# Substitutions in a minibinder against an archaeal DUF4258 protein

The target, a DUF4258 domain-containing protein from Archaea: MGIYSTKPIQRVSPQEFQDLIKGKNVVISPHAIWHLSNQQRKVFNVEELISMVKRETPRKVYLQENERYAAYYRKSDGYRKLIIEIKDNKTIVVTFVDMSEIPKLNL

The starting binder, 86 residues long: NLLDLADDGGILVDVMEFKFDGKEYFVFFYRTKEGNLLLVVRDYHEVVFAFIAKTKEDIIREFKKNLPGIPDELIDYIIEIFENLQ

Computed backbone of the complex, before any changes:
């Protein structure tokens, strides 16, 4: 019986994360945009998430208790945090949130 | 309806997930346009509960009420996120 949450437990170097996802298909969970309003969903470009994972290196990555990853990508004004699951030869974007700063963690 | 506050100018500022009693939950943290912090807790099917959190005591009360038996350490982590968003 263990704790199973998105609490970060270990820092993962950006290069190590890139190696983990290398060659795997990027898949967007059907639930990844649940937090968007109906109007936001109509204009949201899901390819933006795929492109970010495929083409950019995250600034910080944490392994979480639930064995998913929190990966923080730079944006022009802040960061995009992606929750990523690596499973069945896929890189799955579970959800995302935009934020101004990466939380300061003692890890 | 608290969900309307999220749709009406609310901005998602963080998300966390946890597993409890065999079920996976998501906590969505929204900043409302009035500046309040709205927590929307859902599973993969529906919103389970939602509330405005003004203090850590609001978080303790609502999670214990809606998810009886939730471990204190999960509530503590949710409070940590809440305090980082203040």

The binder's first strand pairs backbone to backbone with the target's Y4 and T6. Its sheet and an adjoining loop face target residues H31, W34, H35, T95 and V97, while its third helix lies against I3 and T6 through P8. Acidic binder side chains form salt bridges with the target's R68 and K81.

All structures and changes in binding here come from computer predictions, with no laboratory measurements. Each mutant is compared with the parent sequence, the best design up to that point.

## N84R

Binder residue N84, in the third helix, has no lasting contact with the target. Arginine here is predicted to stabilize the complex, and it joins the parent sequence. R84 rests against the target's P103, probably because its longer side chain spans a gap that asparagine cannot.

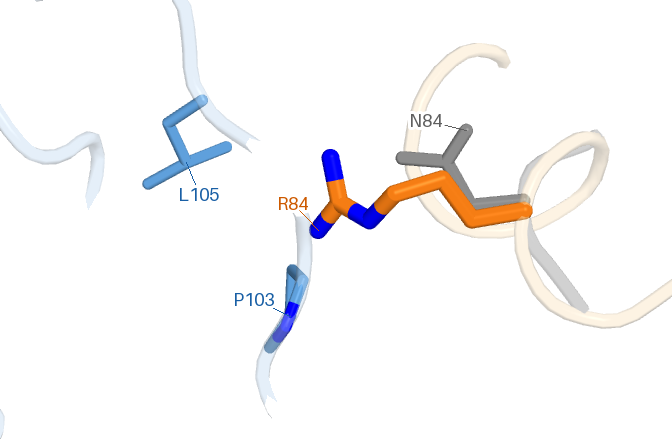
N84R near target residues P103 and L105, with the old side chain gray, the new one orange and the target's residues blue. The close-ups each come from a single predicted structure, whose polar contacts are dashed; the text follows the consensus of the predictions, so the two can differ.

## E17F

In the binder's first strand, E17 hydrogen bonds to the target's T6 and N66 and forms a salt bridge with R68. Phenylalanine is predicted to stabilize the complex greatly and is carried forward. The backbone bonds to T6 survive, while the ring trades N66 and R68 for packing against V94 and T95. Covering this fairly nonpolar patch appears to be worth more than the lost polar contacts.

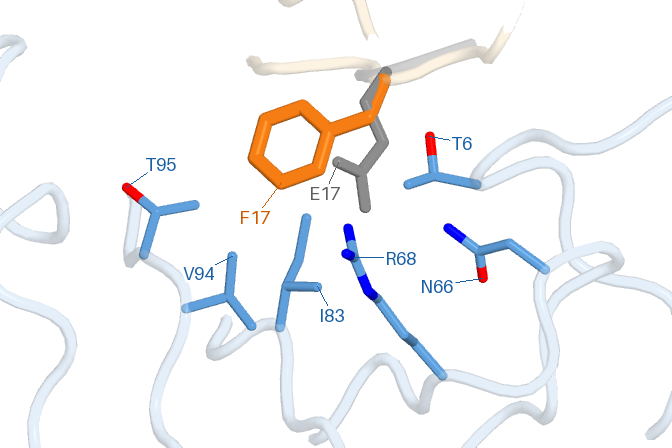
E17F with target residues T6, N66, R68, I83, V94 and T95.

## V15I/E24D

The binder's V15, in the first strand, grazes the target's T6, K81, T95 and V97, and E24, in the second, pairs with R68. Together the substitutions are predicted to destabilize the complex severely. I15 packs against H35 and V97, but D24 loses the salt bridge. This mutant alone cannot tell us which substitution is responsible.

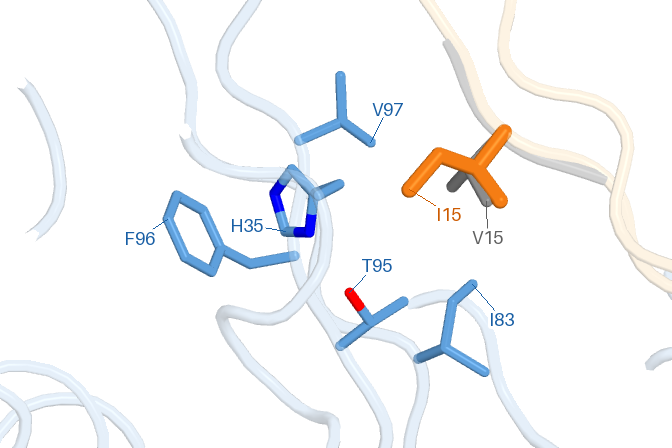
V15I with target residues H35, I83, T95, F96 and V97.

## Y77E

From the binder's third helix, Y77 lies against the target's K7 and P8. The prediction for glutamate is a less stable complex. E77 keeps K7 and gains a hydrogen bond to S5, but it loses P8 and sits near the like-charged target residue E65. The missing ring is a likely cost, and repulsion may add to it.

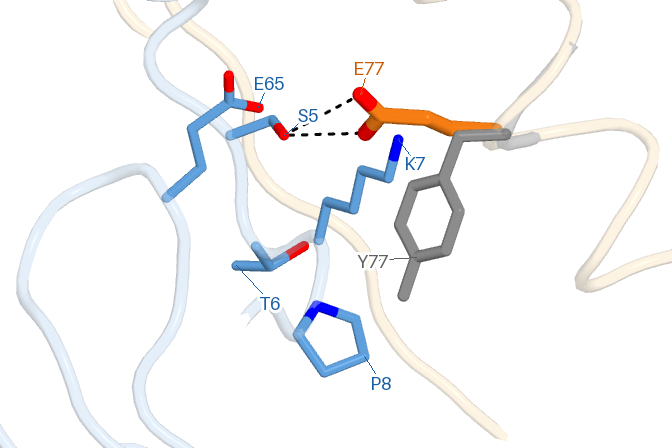
Y77E with target residues S5, T6, K7, P8 and E65.

## F18H

F18, in the binder's first strand, packs against the target's S5. Histidine is predicted to destabilize the complex sharply. It only brushes Y4 and S5, suggesting that a smaller, more polar ring fills this space poorly.

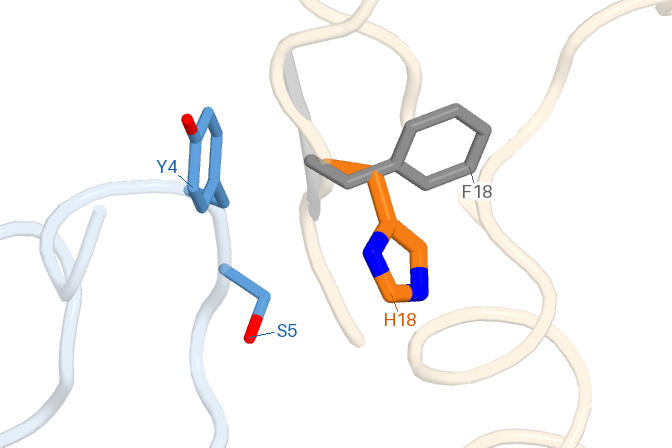
F18H with target residues Y4 and S5.

## F17Y

The ring of binder residue F17 sits against the target's T6, V94 and T95. Adding a hydroxyl brings a large predicted loss of stability. Y17 keeps its bonds to T6 but leaves V94 and T95 for N66 and R68, and the binder's E24 loses its salt bridge to R68. The hydroxyl may fit the nonpolar patch badly, pushing the ring toward polar neighbors.

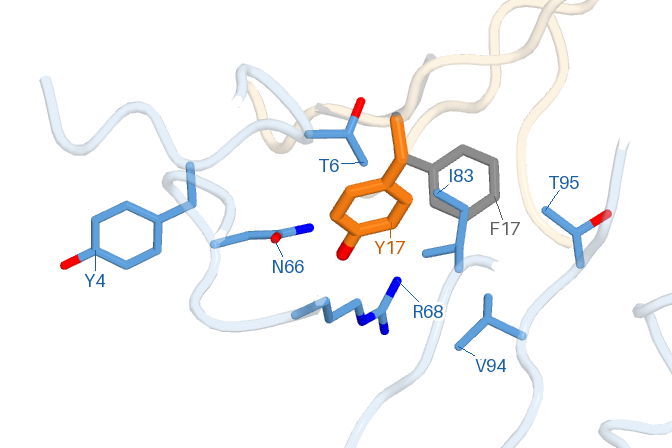
F17Y with target residues Y4, T6, N66, R68, I83, V94 and T95.

## L12I

L12, in the binder's first strand, contacts the target's H35 and V97. With isoleucine, predicted stability is essentially unchanged, and the parent sequence keeps leucine. I12 touches the same residues, so either hydrophobic shape seems to serve.

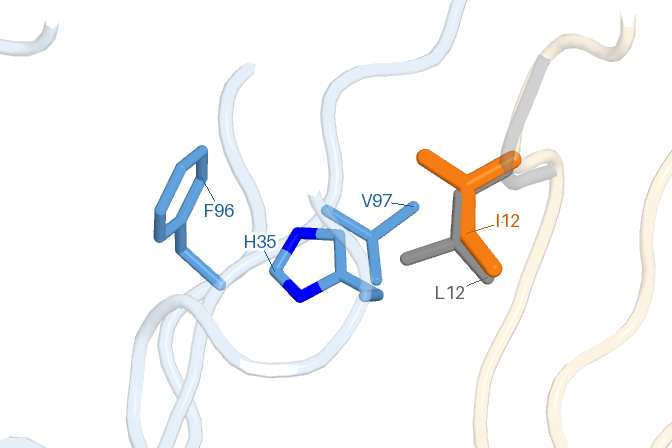
L12I with target residues H35, F96 and V97.

## V15R

The binder's V15 makes only light contact with the target's T6, K81, T95 and V97. Arginine is predicted to destabilize the complex heavily. R15 hydrogen bonds to T95 and packs against T95 and V97, but the binder's F17 moves from V94 and T95 toward Y4, and the salt bridge from E24 to R68 disappears. The bulky newcomer probably crowds out more valuable contacts.

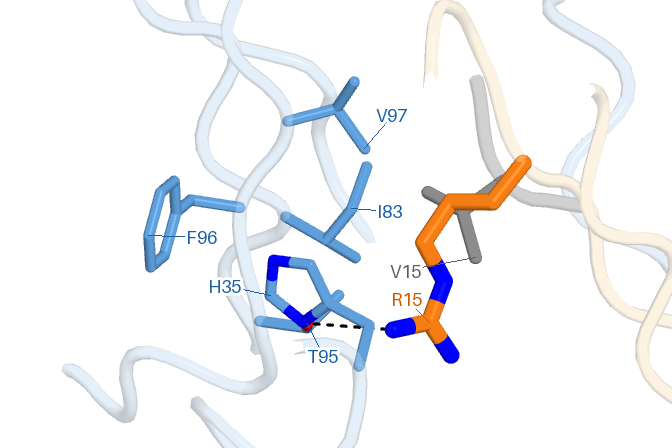
V15R with target residues H35, I83, T95, F96 and V97.

## E24P

Binder residue E24 reaches from the second strand to pair with the target's R68. Proline leaves the modelled complex far less stable. The salt bridge is gone, and the binder's F17 also loses V94 and T95. Besides removing the charge, proline may distort the strand.

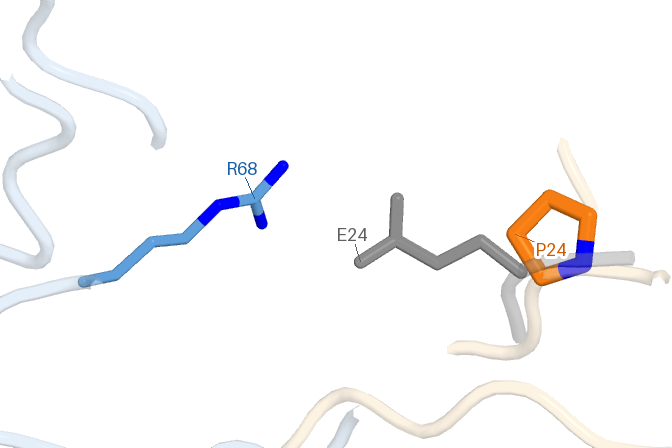
E24P with target residue R68.

## Y77L

Here leucine replaces the binder's Y77, which covers the target's K7 and P8. It is predicted to destabilize the complex substantially. Like glutamate, leucine holds K7 but loses P8, which suggests that the broad ring matters more than hydrophobicity alone. The contacts do not explain why leucine takes the larger penalty.

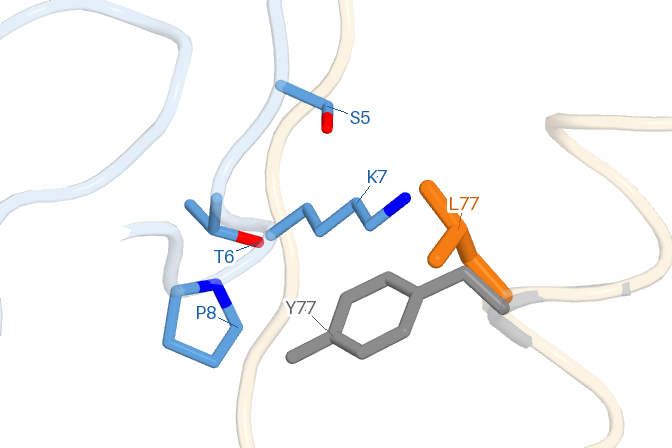
Y77L with target residues S5, T6, K7 and P8.

## R42E

R42, in the binder's third strand, lies against the target's W34. Reversing its charge is predicted to destabilize the complex greatly. E42 gives up W34 for a hydrogen bond to H35. Elsewhere, the binder's L12 loses H35 and its D7 gains a backbone hydrogen bond to the target's N38. Arginine's flat, positive tip suits a tryptophan ring, and the new bonds apparently cannot replace that pairing.

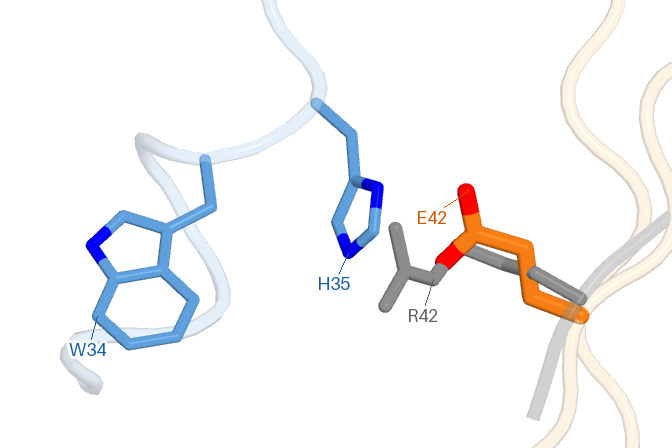
R42E with target residues W34 and H35.

## Y30S

Y30, in the binder's second strand, hydrogen bonds to the backbone of the target's H35. Serine is predicted to destabilize the complex. Although it also has a hydroxyl, S30 makes no persistent target contact, presumably because it is too short.

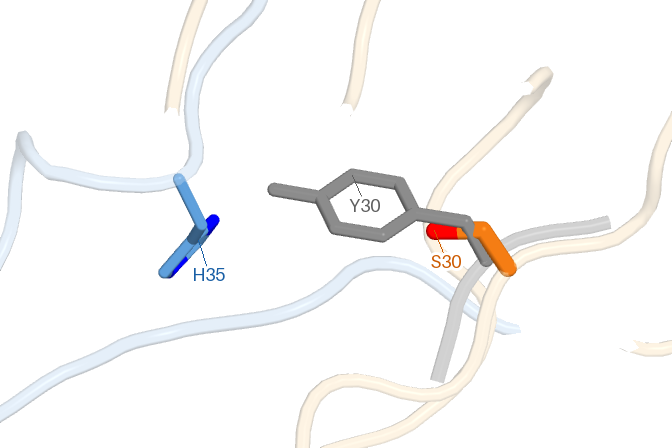
Y30S with target residue H35.

## R42Q

This mutant puts neutral glutamine in place of the binder's R42, the partner of the target's W34. Predicted stability drops steeply. Q42 hardly reaches W34, so the common problem with glutamine and glutamate seems to be the loss of arginine's contact with the ring.

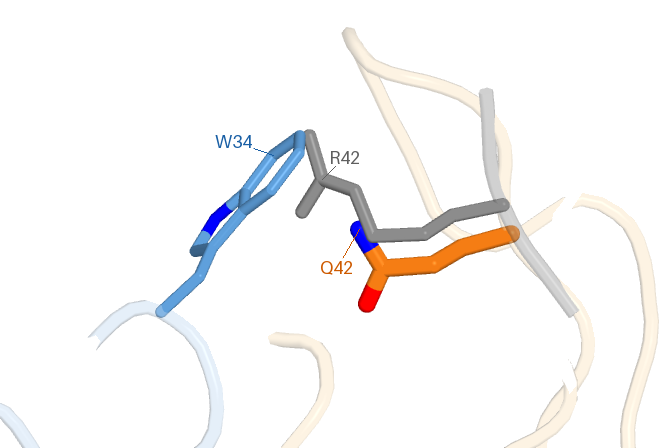
R42Q with target residue W34.

## F26K

F26, in the binder's second strand, also touches the target's W34. Lysine is predicted to leave stability about the same, and it is not adopted. K26 only skims H31, while the binder's I11 picks up a contact with the target's Q40. Either F26 contributes little or the new contact offsets its loss.

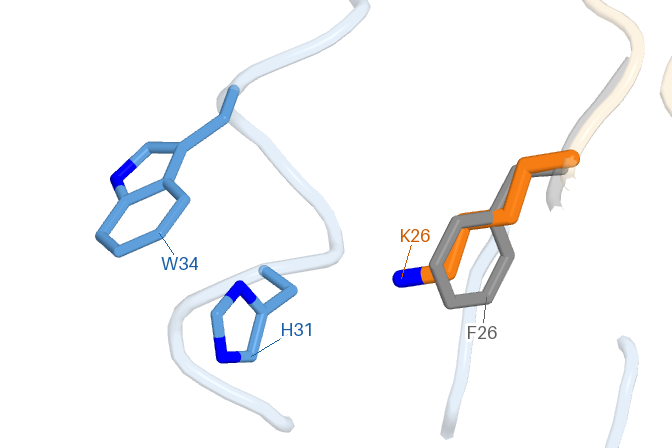
F26K with target residues H31 and W34.

## K19H/A50V

The binder's K19 pairs its backbone with the target's Y4, while A50, in the fourth strand, has no regular target contact. The two substitutions together are predicted to stabilize the complex, and both enter the parent sequence. H19 keeps the same backbone bond and V50 gains no target partner. The contacts leave the improvement unexplained, and neither substitution can be credited alone.

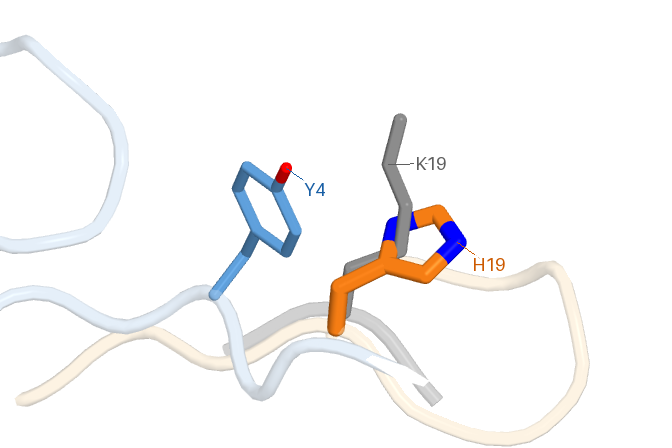
K19H with target residue Y4.

## E24D

The binder's E24, salt-bridged to the target's R68, now changes to aspartate on its own. This is predicted to destabilize the complex severely. The bridge breaks, and new packing of the binder's H19 on Y4 and Y77 on T6 does not compensate. Aspartate has the same charge but is one carbon shorter, so reach appears to matter. E24D could account for the V15I/E24D result, though the effect of V15I alone remains unknown.

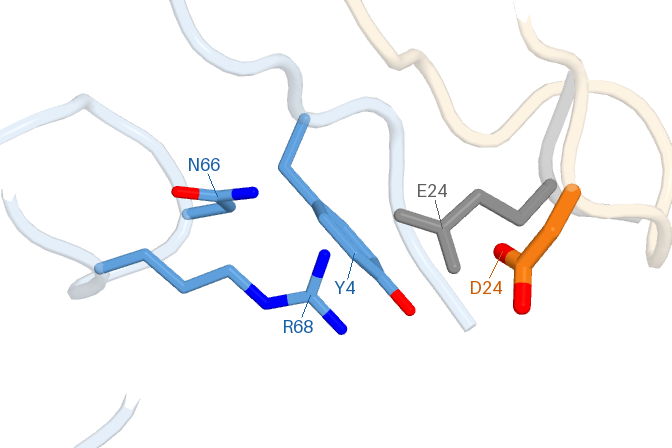
E24D with target residues Y4, N66 and R68.

## The final design

The best design combines E17F, K19H, A50V and N84R: NLLDLADDGGILVDVMFFHFDGKEYFVFFYRTKEGNLLLVVRDYHEVVFVFIAKTKEDIIREFKKNLPGIPDELIDYIIEIFERLQ

Its interface is predicted with confidence, and the modelled complex is far more stable than the starting one.

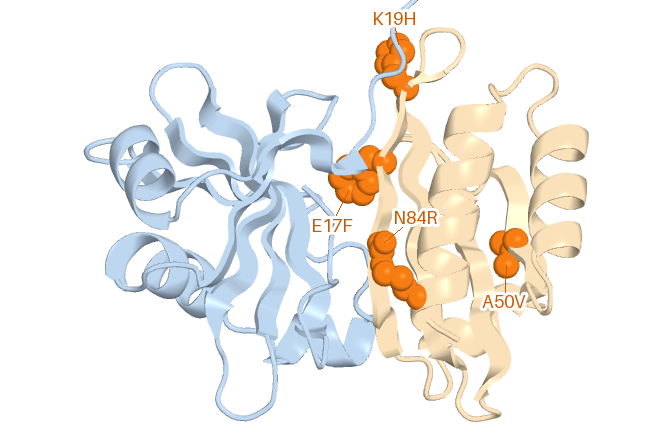
The whole final complex, with the target pale blue, the binder pale orange and the side chains that differ from the start as orange spheres.

## What this target wants

The predictions favor a binder strand paired with the target's Y4 and T6, carrying phenylalanine at position 17 against V94 and T95 and at position 18 against S5. Around that strand, they favor side chains with enough reach: binder E24 to target R68, Y30 to the H35 backbone, R42 to W34, Y77 to K7 and P8, and R84 to P103. H19 and V50 are favored as a pair. Binder position 12 accepts leucine or isoleucine, and position 26 tolerates lysine.

The models argue against more polar rings at binder positions 17 and 18, arginine in place of the compact V15, and shorter side chains at 24, 30, 42 and 77. On this surface, a new hydrogen bond is not predicted to make up for displaced packing.